Swapping side chains at a nanobody's interface with prefoldin subunit alpha

The target is prefoldin subunit alpha from a Nitrosopumilales archaeon, possibly one domain of it: MAEYMKEQLQQLEEQKVRAKETLEDIEKTISEIKLSTGYKIHVMLERNGLNGIQKIQPKHDGTHVVFKGNELNSEMLERFRRFKLERLYTESGSLVAVFE

The starting binder is a nanobody, numbered, like the target, sequentially along the chain shown: DVQLVESGGGLVHPGGSLRLSCAASGRTFSVKIMGWFRQAPGKDREFVAAINLSDGSTYYADSVQGRFTISRDNDKNSVYLQMNSLKPEDTAVYYCAARRAKMFNRNEFVYFYWGRGTQVTVSS

Folding the sequences together gives this model.
Amino acid sequence: MAEYMKEQLQQLEEQKVRAKETLEDIEKTISEIKLSTGYKIHVMLERNGLNGIQKIQPKHDGTHVVFKGNELNSEMLERFRRFKLERLYTESGSLVAVFE
Amino acid sequence: DVQLVESGGGLVHPGGSLRLSCAASGRTFSVKIMGWFRQAPGKDREFVAAINLSDGSTYYADSVQGRFTISRDNDKNSVYLQMNSLKPEDTAVYYCAARRAKMFNRNEFVYFYWGRGTQVTVSS
Repeated sequence: MAEYMKEQLQQLEEQKVRAKETLEDIEKTISEIKLSTGYKIHVMLERNGLNGIQKIQPKHDGTHVVFKGNELNSEMLERFRRFKLERLYTESGSLVAVFE
Repeated sequence: DVQLVESGGGLVHPGGSLRLSCAASGRTFSVKIMGWFRQAPGKDREFVAAINLSDGSTYYADSVQGRFTISRDNDKNSVYLQMNSLKPEDTAVYYCAARRAKMFNRNEFVYFYWGRGTQVTVSS
């Protein structure tokens, strides 16, 4: 009986360690997302009811914001002023803005 | 910071094989997962495969399971993607990506280090 209880305690302690590591990994990922330029842009768009964005995508040179069309309206330009725009280009008929 | 450089892309016939490489440089000790994404023309970028650099465990998208093998060489800070039985639908730009957290995740948004990509074309 004591040996069985020791085995159960060891298994539970190992499960606890793995659960703590999983939680730490999740917390780190959440923190990294919230600090990212992509998330900050997403939150800004959501708060302002803006829906002209097809997707937001991380790449080697920054955060790429792909627009549904090939033009920016003046409201979007105003809202994007707080972000560091690196360049604009067009891909497959869509405007793409790259932010730091 | 961490820089990723892909190589090994090219043109191959259906049924052929190709091996991609990704070399990491910079503060590589913080990288826990390296993997591959791909983007075909007009499609969203999708997860392909990843490897945990500490224990060597691997994780694959269903569409490549059994055909692609990801491996690592920790001495060279490199990972490799062996692609066998290639199909036209595998045609894409393949991107190396890395994350500092150690759980596998298919979402491109949680990878913060990216390479420029290498073209793979599977065509008759």

The structures described here, and the direction of every change in binding, were predicted by computation; no measurement has confirmed them.

The first trial put phenylalanine in place of Met103, in the binder's long third loop, CDR3. The variant underperformed the starting design in silico, so the starting design remained the current lead. Met103 had packed against the target's Thr22 and Asp25, and its backbone had hydrogen-bonded to Asp25. Phe103 kept only the packing against Asp25. Nearby, the backbone hydrogen bond from Lys102 to Asp25 and the packing of Phe112 against the target's Ile33 were also lost. A likely reason is that the bulkier, stiffer ring fitted less well here than the flexible methionine.

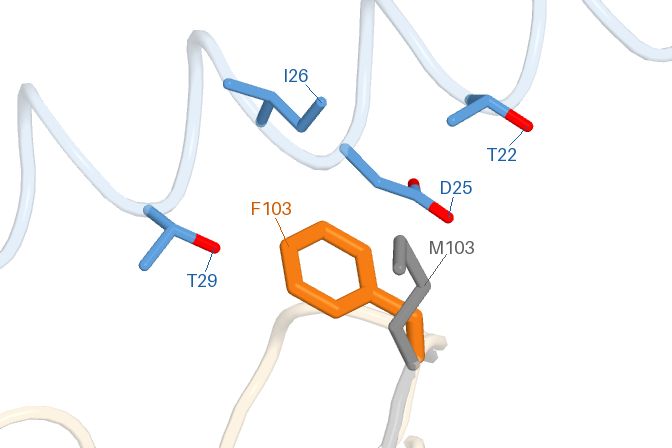
Close-up of phenylalanine (orange) in place of Met103 (gray), with the target's Thr22, Asp25, Ile26 and Thr29 in blue. Here and below, any dashes link polar atoms that lie close in one sampled model; the text counts only contacts that most of the models share.

The second trial made a triple swap in CDR3: glutamate in place of Arg100, arginine in place of Met103 and tyrosine in place of Phe112. By the model, this variant was less likely to bind, and the lead did not change. Arg100 had formed a salt bridge with the target's Glu32; Glu100 made no steady contact. Arg103 still packed against Asp25 but sat near Lys28, which is also positive. Tyr112 lost the packing of Phe112 against Glu32 and Ile33. The whole predicted pose shifted, and Arg99 picked up a salt bridge with Glu32. Placing like charges near each other, at 100 and at 103, probably hurt, but the trial cannot say which swap cost the most.

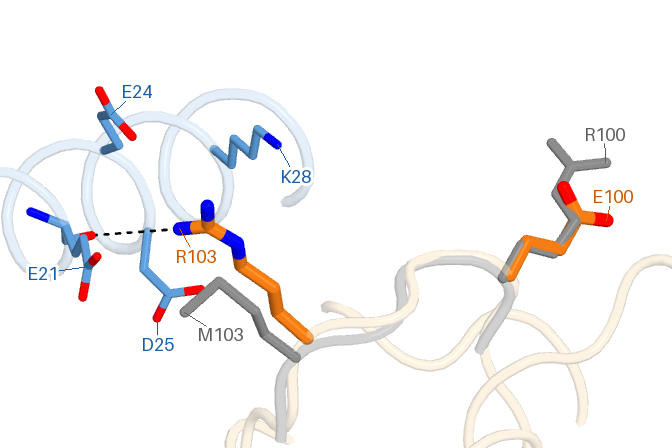
Close-up of arginine in place of Met103 and glutamate in place of Arg100, with the old binder laid onto the new pose and the target's Glu21, Glu24, Asp25 and Lys28 drawn.

In the third trial, threonine took the place of Asn105 in CDR3. The variant scored level with the current lead, which was kept. Neither side chain steadily touched the target, so any effect had to be indirect. Around it, contacts were exchanged: the framework residue Gln39 gained a hydrogen bond to the target's Gln57, Arg99 a salt bridge with Glu32, and Met103 packing against Ile26. In return, Lys102 lost its backbone hydrogen bond to Asp25, Met103 its packing against Thr22, and Val110 its packing against Thr29. These gains and losses may simply have balanced.

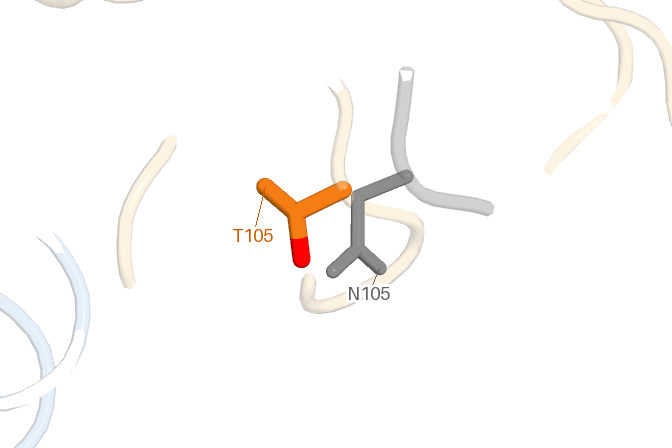
Close-up of threonine in place of Asn105, where no target residue is close enough to be drawn.

The fourth trial placed histidine in place of Glu108, toward the far end of CDR3. It scored below the current lead, which stood. Glu108 had packed against the target's Pro58, and His108 made no steady contact. Val110 also lost its packing against Ile33. The simplest inference is that the histidine, with its different shape, could not replace the glutamate's packing against the proline.

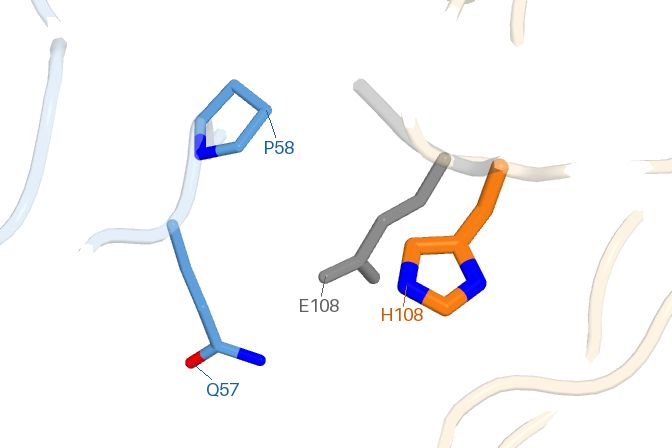
Close-up of histidine in place of Glu108, with the target's Gln57 and Pro58 drawn.

The fifth trial introduced glutamine in place of Arg99, at the start of CDR3. This variant outperformed the current lead in silico and became the new lead. The swap gave up a hydrogen bond from Arg99 to the target's Thr29, and Gln99 made no steady contact of its own. The gains were at other positions: Gln39 hydrogen-bonded to Gln57, Ala101 packed against Thr29, and Lys102 packed against Asp25. Met103 lost its packing against Asp25, and Val110 its packing against Ile33. Perhaps the smaller, uncharged side chain left its neighbours freer to settle against the helix.

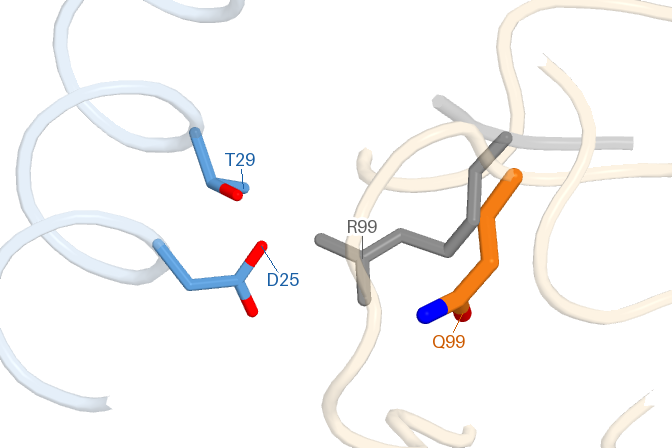
Close-up of glutamine in place of Arg99, with the target's Asp25 and Thr29 drawn.

From that lead, the sixth trial combined histidine in place of Ala101, tryptophan in place of Lys102 and lysine in place of Phe112, all in CDR3. The variant scored far below the current lead, which was retained. His101 actually touched more of the target than Ala101 had, packing against Lys28, Thr29 and Glu32. Trp102 kept the backbone hydrogen bond to Asp25 but lost the side-chain packing there, while Lys112 made only slight contact with Glu32 and none with Ile33. Met103 also let go of Thr22. Losing a positive side chain opposite Asp25 may have contributed, though the three swaps cannot be separated.

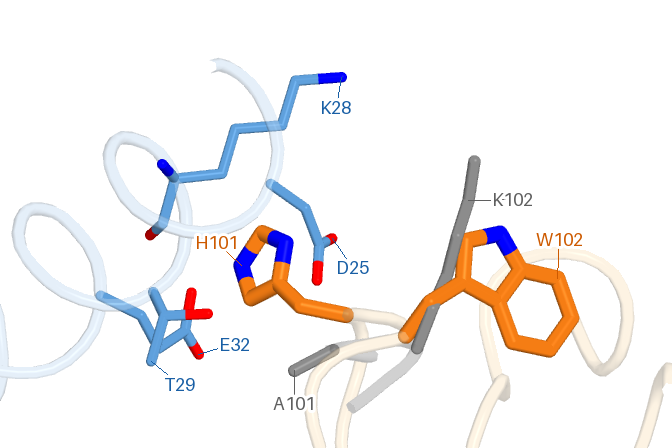
Close-up of histidine in place of Ala101 and tryptophan in place of Lys102, with the target's Asp25, Lys28, Thr29 and Glu32 drawn.

The seventh trial tested arginine in place of Lys102 by itself. It came out less likely to bind than the current lead, by the model, and was not carried forward. On its own terms the new side chain did well: Arg102 packed against Asp25 and formed a salt bridge with it, as opposite charges should. But the backbone hydrogen bond from 102 to Asp25 disappeared, as did the one from Met103. Ala101 lost its packing against Thr29, and Met103 its packing against Thr22. The new charge pairing probably did not make up for what the neighbours lost.

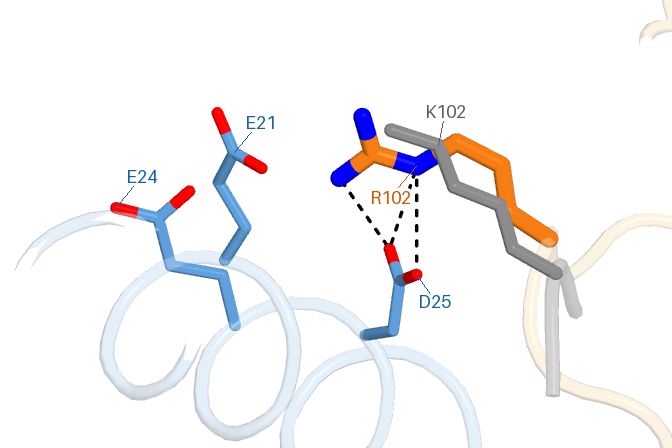
Close-up of arginine in place of Lys102, with the target's Glu21, Glu24 and Asp25 drawn.

The eighth trial repeated arginine in place of Lys102, now alongside threonine in place of Asn105 and glycine in place of Val110. Together they scored above the current lead, and the triple variant took over as lead. Arg102 again paired with Asp25, and Thr105 now packed against Thr29. Gly110 gave up the packing of Val110 against Thr29 and made only faint contact with Glu32 and Ile33. Arg100 gained packing against Glu32, Ala101 against Lys28, and Met103 against Asp25, although Met103 lost its contact with Thr22 and its backbone hydrogen bond to Asp25, and Phe112 its packing against Glu32. Arginine at 102 had fallen short alone in the same background, so the gain seems to have depended on one or both of its partners. One possibility is that glycine's flexibility let the loop adapt.

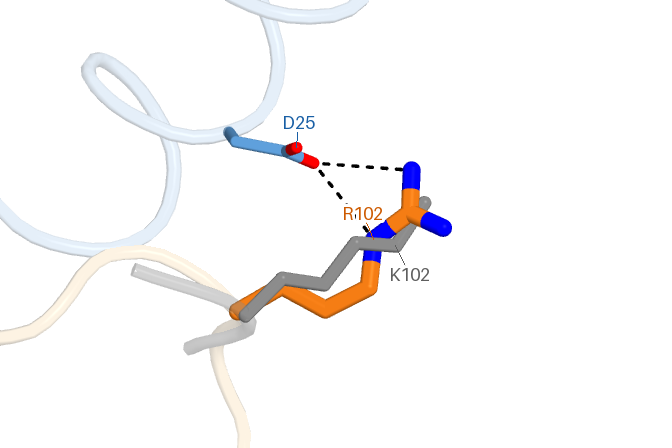
Close-up of arginine in place of Lys102 in the triple variant, with the target's Asp25 drawn.

In the ninth trial, leucine stood in place of Phe112, near the end of CDR3. The result was a near tie with the current lead, which stayed in place. In this lead Phe112 had only a slight contact with Glu32, and Leu112 had no steady one. Met103 lost its backbone hydrogen bond to Thr29. With so little contact to lose, the side chain at 112 probably mattered little by this stage.

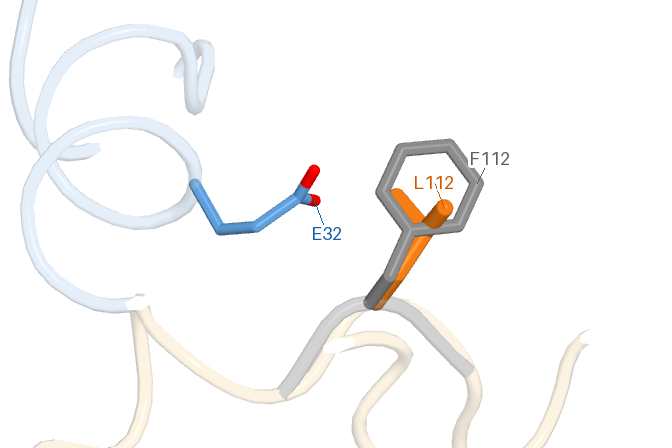
Close-up of leucine in place of Phe112, with the target's Glu32 drawn.

The tenth trial changed three CDR3 residues: histidine in place of Arg102, leucine in place of Glu108 and histidine in place of Phe109. The variant fell far below the current lead in silico and was dropped. The model could not settle on a binding arrangement, so there are no new contacts to interpret. What was at stake is clear: the salt bridge of Arg102 with Asp25, the packing of Glu108 against Pro58, and the packing of Phe109 against Gly38, Ile56 and Pro58. Which loss did the damage cannot be told from this trial.

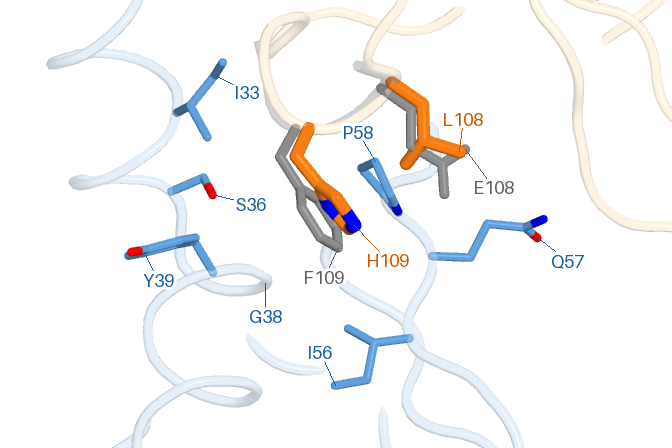
Close-up of histidine in place of Phe109 and leucine in place of Glu108, laid onto the earlier design's pose, with the target's Ile33, Ser36, Gly38, Tyr39, Ile56, Gln57 and Pro58 drawn.

The eleventh trial changed one of those positions alone, with glycine in place of Phe109. It too scored far below the current lead, which was unchanged. Again the model found no reliable arrangement. Glycine has no side chain to fill the space of the aromatic ring, which had rested against Gly38, Ile56 and Pro58, and that loss is the likely cause.

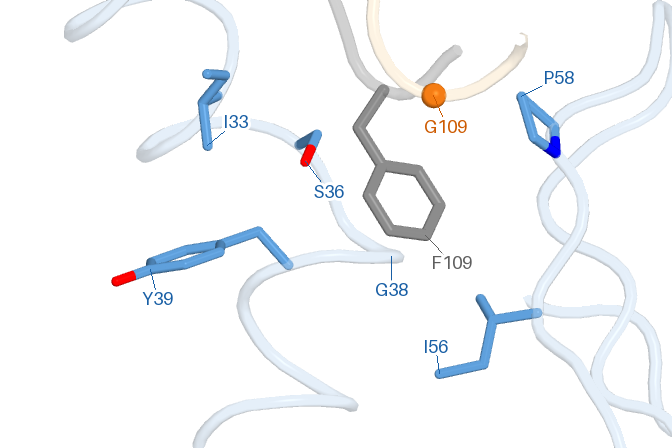
Close-up of glycine in place of Phe109, with the target's Ile33, Ser36, Gly38, Tyr39, Ile56 and Pro58 drawn.

The twelfth trial combined lysine in place of Ser54, in CDR2, with asparagine in place of Arg100 and isoleucine in place of Met103, both in CDR3. By the model it was much less likely to bind than the current lead, which remained. Residue 54 made no steady contact before or after. Asn100 kept a hydrogen bond to Glu32 but lost the packing and the salt bridge of Arg100. Ile103 still packed against Asp25 and Ile26, without the backbone hydrogen bond to Thr29. Gln39, Ala101 and Thr105 lost contacts as well, while Phe112 gained packing against Glu32. The missing positive charge opposite Glu32 is a plausible factor, but the swaps came together.

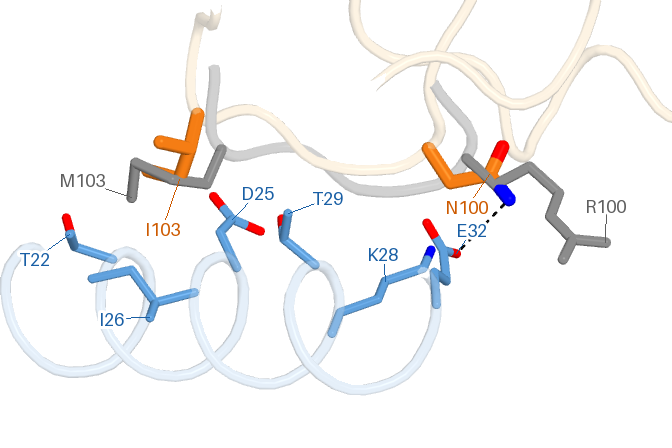
Close-up of isoleucine in place of Met103 and asparagine in place of Arg100, with the target's Thr22, Asp25, Ile26, Lys28, Thr29 and Glu32 drawn.

The thirteenth trial returned to Phe109, this time with leucine in its place. The variant underperformed the current lead by a wide margin in silico, and the lead held. Leu109 still packed against Gly38 and Pro58 but no longer against Ile56. The backbone hydrogen bond from Met103 to Thr29 and the packing of Asn107 against Ile33 were lost too. Leucine is greasy but smaller than phenylalanine and not aromatic, so hydrophobic character alone was apparently not enough.

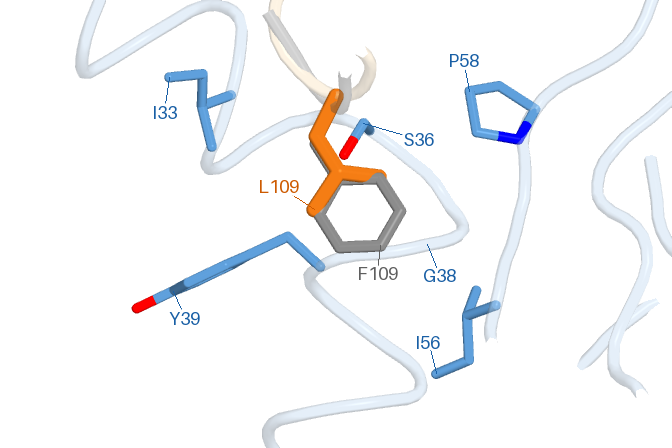
Close-up of leucine in place of Phe109, with the target's Ile33, Ser36, Gly38, Tyr39, Ile56 and Pro58 drawn.

The fourteenth trial placed asparagine at the same position, in place of Phe109. It scored far below the current lead, which was kept. Asn109 made only slight contact with Ile56 and Pro58, and the predicted pose shifted. Glu108 gained a hydrogen bond and packing with Gln57, and Phe112 packed against Glu32, but Gln39, Ala101 and Met103 each lost a contact. A small polar side chain is probably a poor match for a largely nonpolar patch.

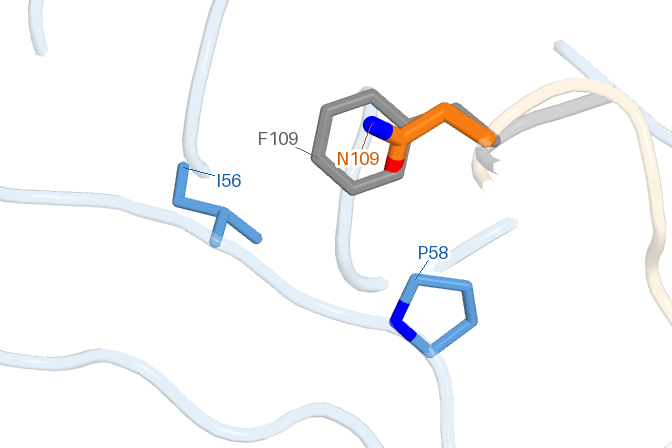
Close-up of asparagine in place of Phe109, with the old binder laid onto the new pose and the target's Ile56 and Pro58 drawn.

The fifteenth trial put glutamate in place of Thr105, in the middle of CDR3. The variant was far less likely to bind than the current lead, by the model, and the lead stayed. Thr105 had packed against Thr29; with glutamate, the model gave no dependable arrangement to examine. Glutamate is larger than threonine and carries a negative charge, on a stretch of helix that already includes Glu32, so repulsion is a reasonable suspicion.

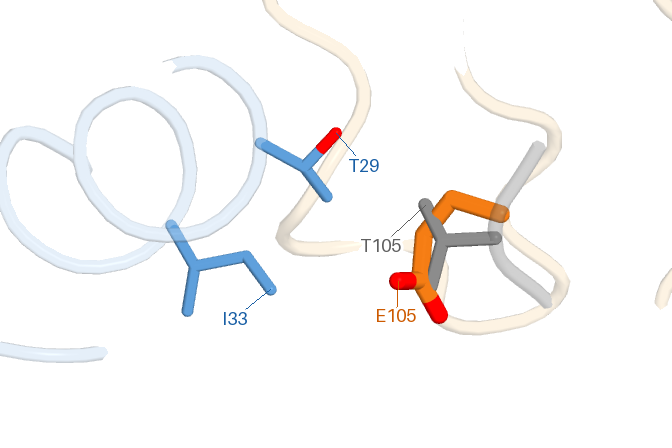
Close-up of glutamate in place of Thr105, with the target's Thr29 and Ile33 drawn.

The sixteenth trial placed arginine in place of Gln99, restoring the starting residue in the newer background. It scored below the current lead, which was not replaced. Arg99 gained a hydrogen bond to Thr29 and a salt bridge with Glu32, where Gln99 had only brushed Thr29. Yet Arg100 lost its packing against Glu32, Ala101 its packing against Thr29, and Met103 its backbone hydrogen bond to Thr29. Arg99 may have competed with Arg100 for the same acidic residue.

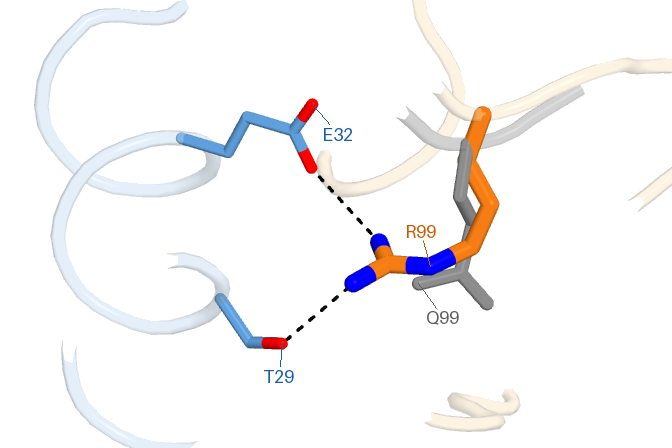
Close-up of arginine in place of Gln99, with the target's Thr29 and Glu32 drawn.

The seventeenth trial put histidine in place of Met103. This variant scored above the current lead and replaced it. The contacts do not explain why: His103, like Met103, packed against Asp25 and Ile26 and kept the backbone hydrogen bond to Thr29. A polar ring may simply suit the neighbourhood of Asp25 better than methionine's greasy chain, but that is a guess.

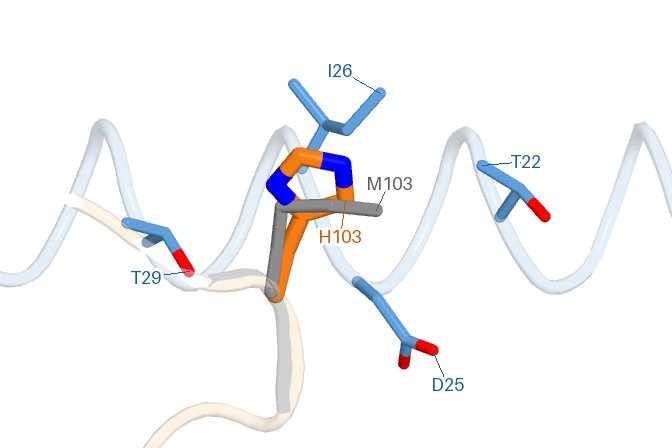
Close-up of histidine in place of Met103, with the target's Thr22, Asp25, Ile26 and Thr29 drawn.

That variant was the best design overall, and it scored far above the starting design in silico. It carries Gln99, Arg102, His103, Thr105 and Gly110: DVQLVESGGGLVHPGGSLRLSCAASGRTFSVKIMGWFRQAPGKDREFVAAINLSDGSTYYADSVQGRFTISRDNDKNSVYLQMNSLKPEDTAVYYCAAQRARHFTRNEFGYFYWGRGTQVTVSS

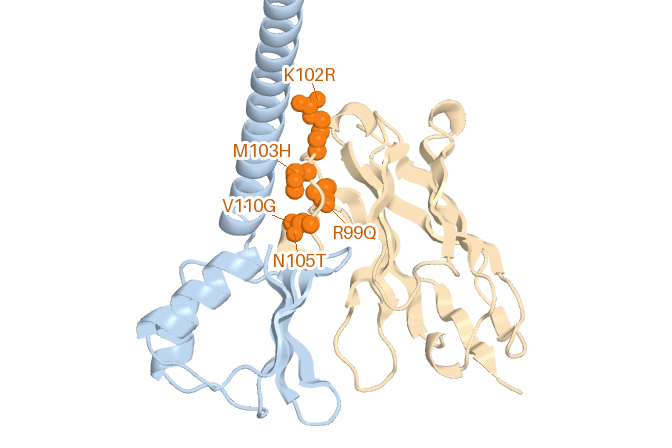
The whole final complex, with the target in pale blue, the binder in pale orange and the side chains that differ from the start as orange spheres.

What, then, does this target want from a binder, as far as the predictions go? They favor, above all, an aromatic phenylalanine at 109, set against Gly38, Ile56 and Pro58. Glycine, leucine and asparagine each fared far worse there on their own. Next to it, glutamate at 108 is worth keeping for its packing against Pro58: histidine alone did worse, and leucine was tried only in company.

Along the helix, the target's acidic residues favor positive partners. Arg100 pairs with Glu32, and both variants lacking it scored lower, though always with other swaps. Arg102 pairs with Asp25, but it helped only alongside Thr105 and Gly110, so a salt bridge should not be assumed to pay for itself. More arginine is not better either: at 99, glutamine was preferred to arginine in two backgrounds. At 103, histidine did best and phenylalanine lost to methionine, while arginine and isoleucine were never tested alone. Position 105 suits a small, uncharged side chain such as threonine, and glutamate should be avoided there. Position 112 tolerated leucine in the later background.

The framework residues Arg45, Trp114 and Arg116 also touch the strand and loop around Gln57 to His60. They were never varied, so keeping them is prudent rather than proven.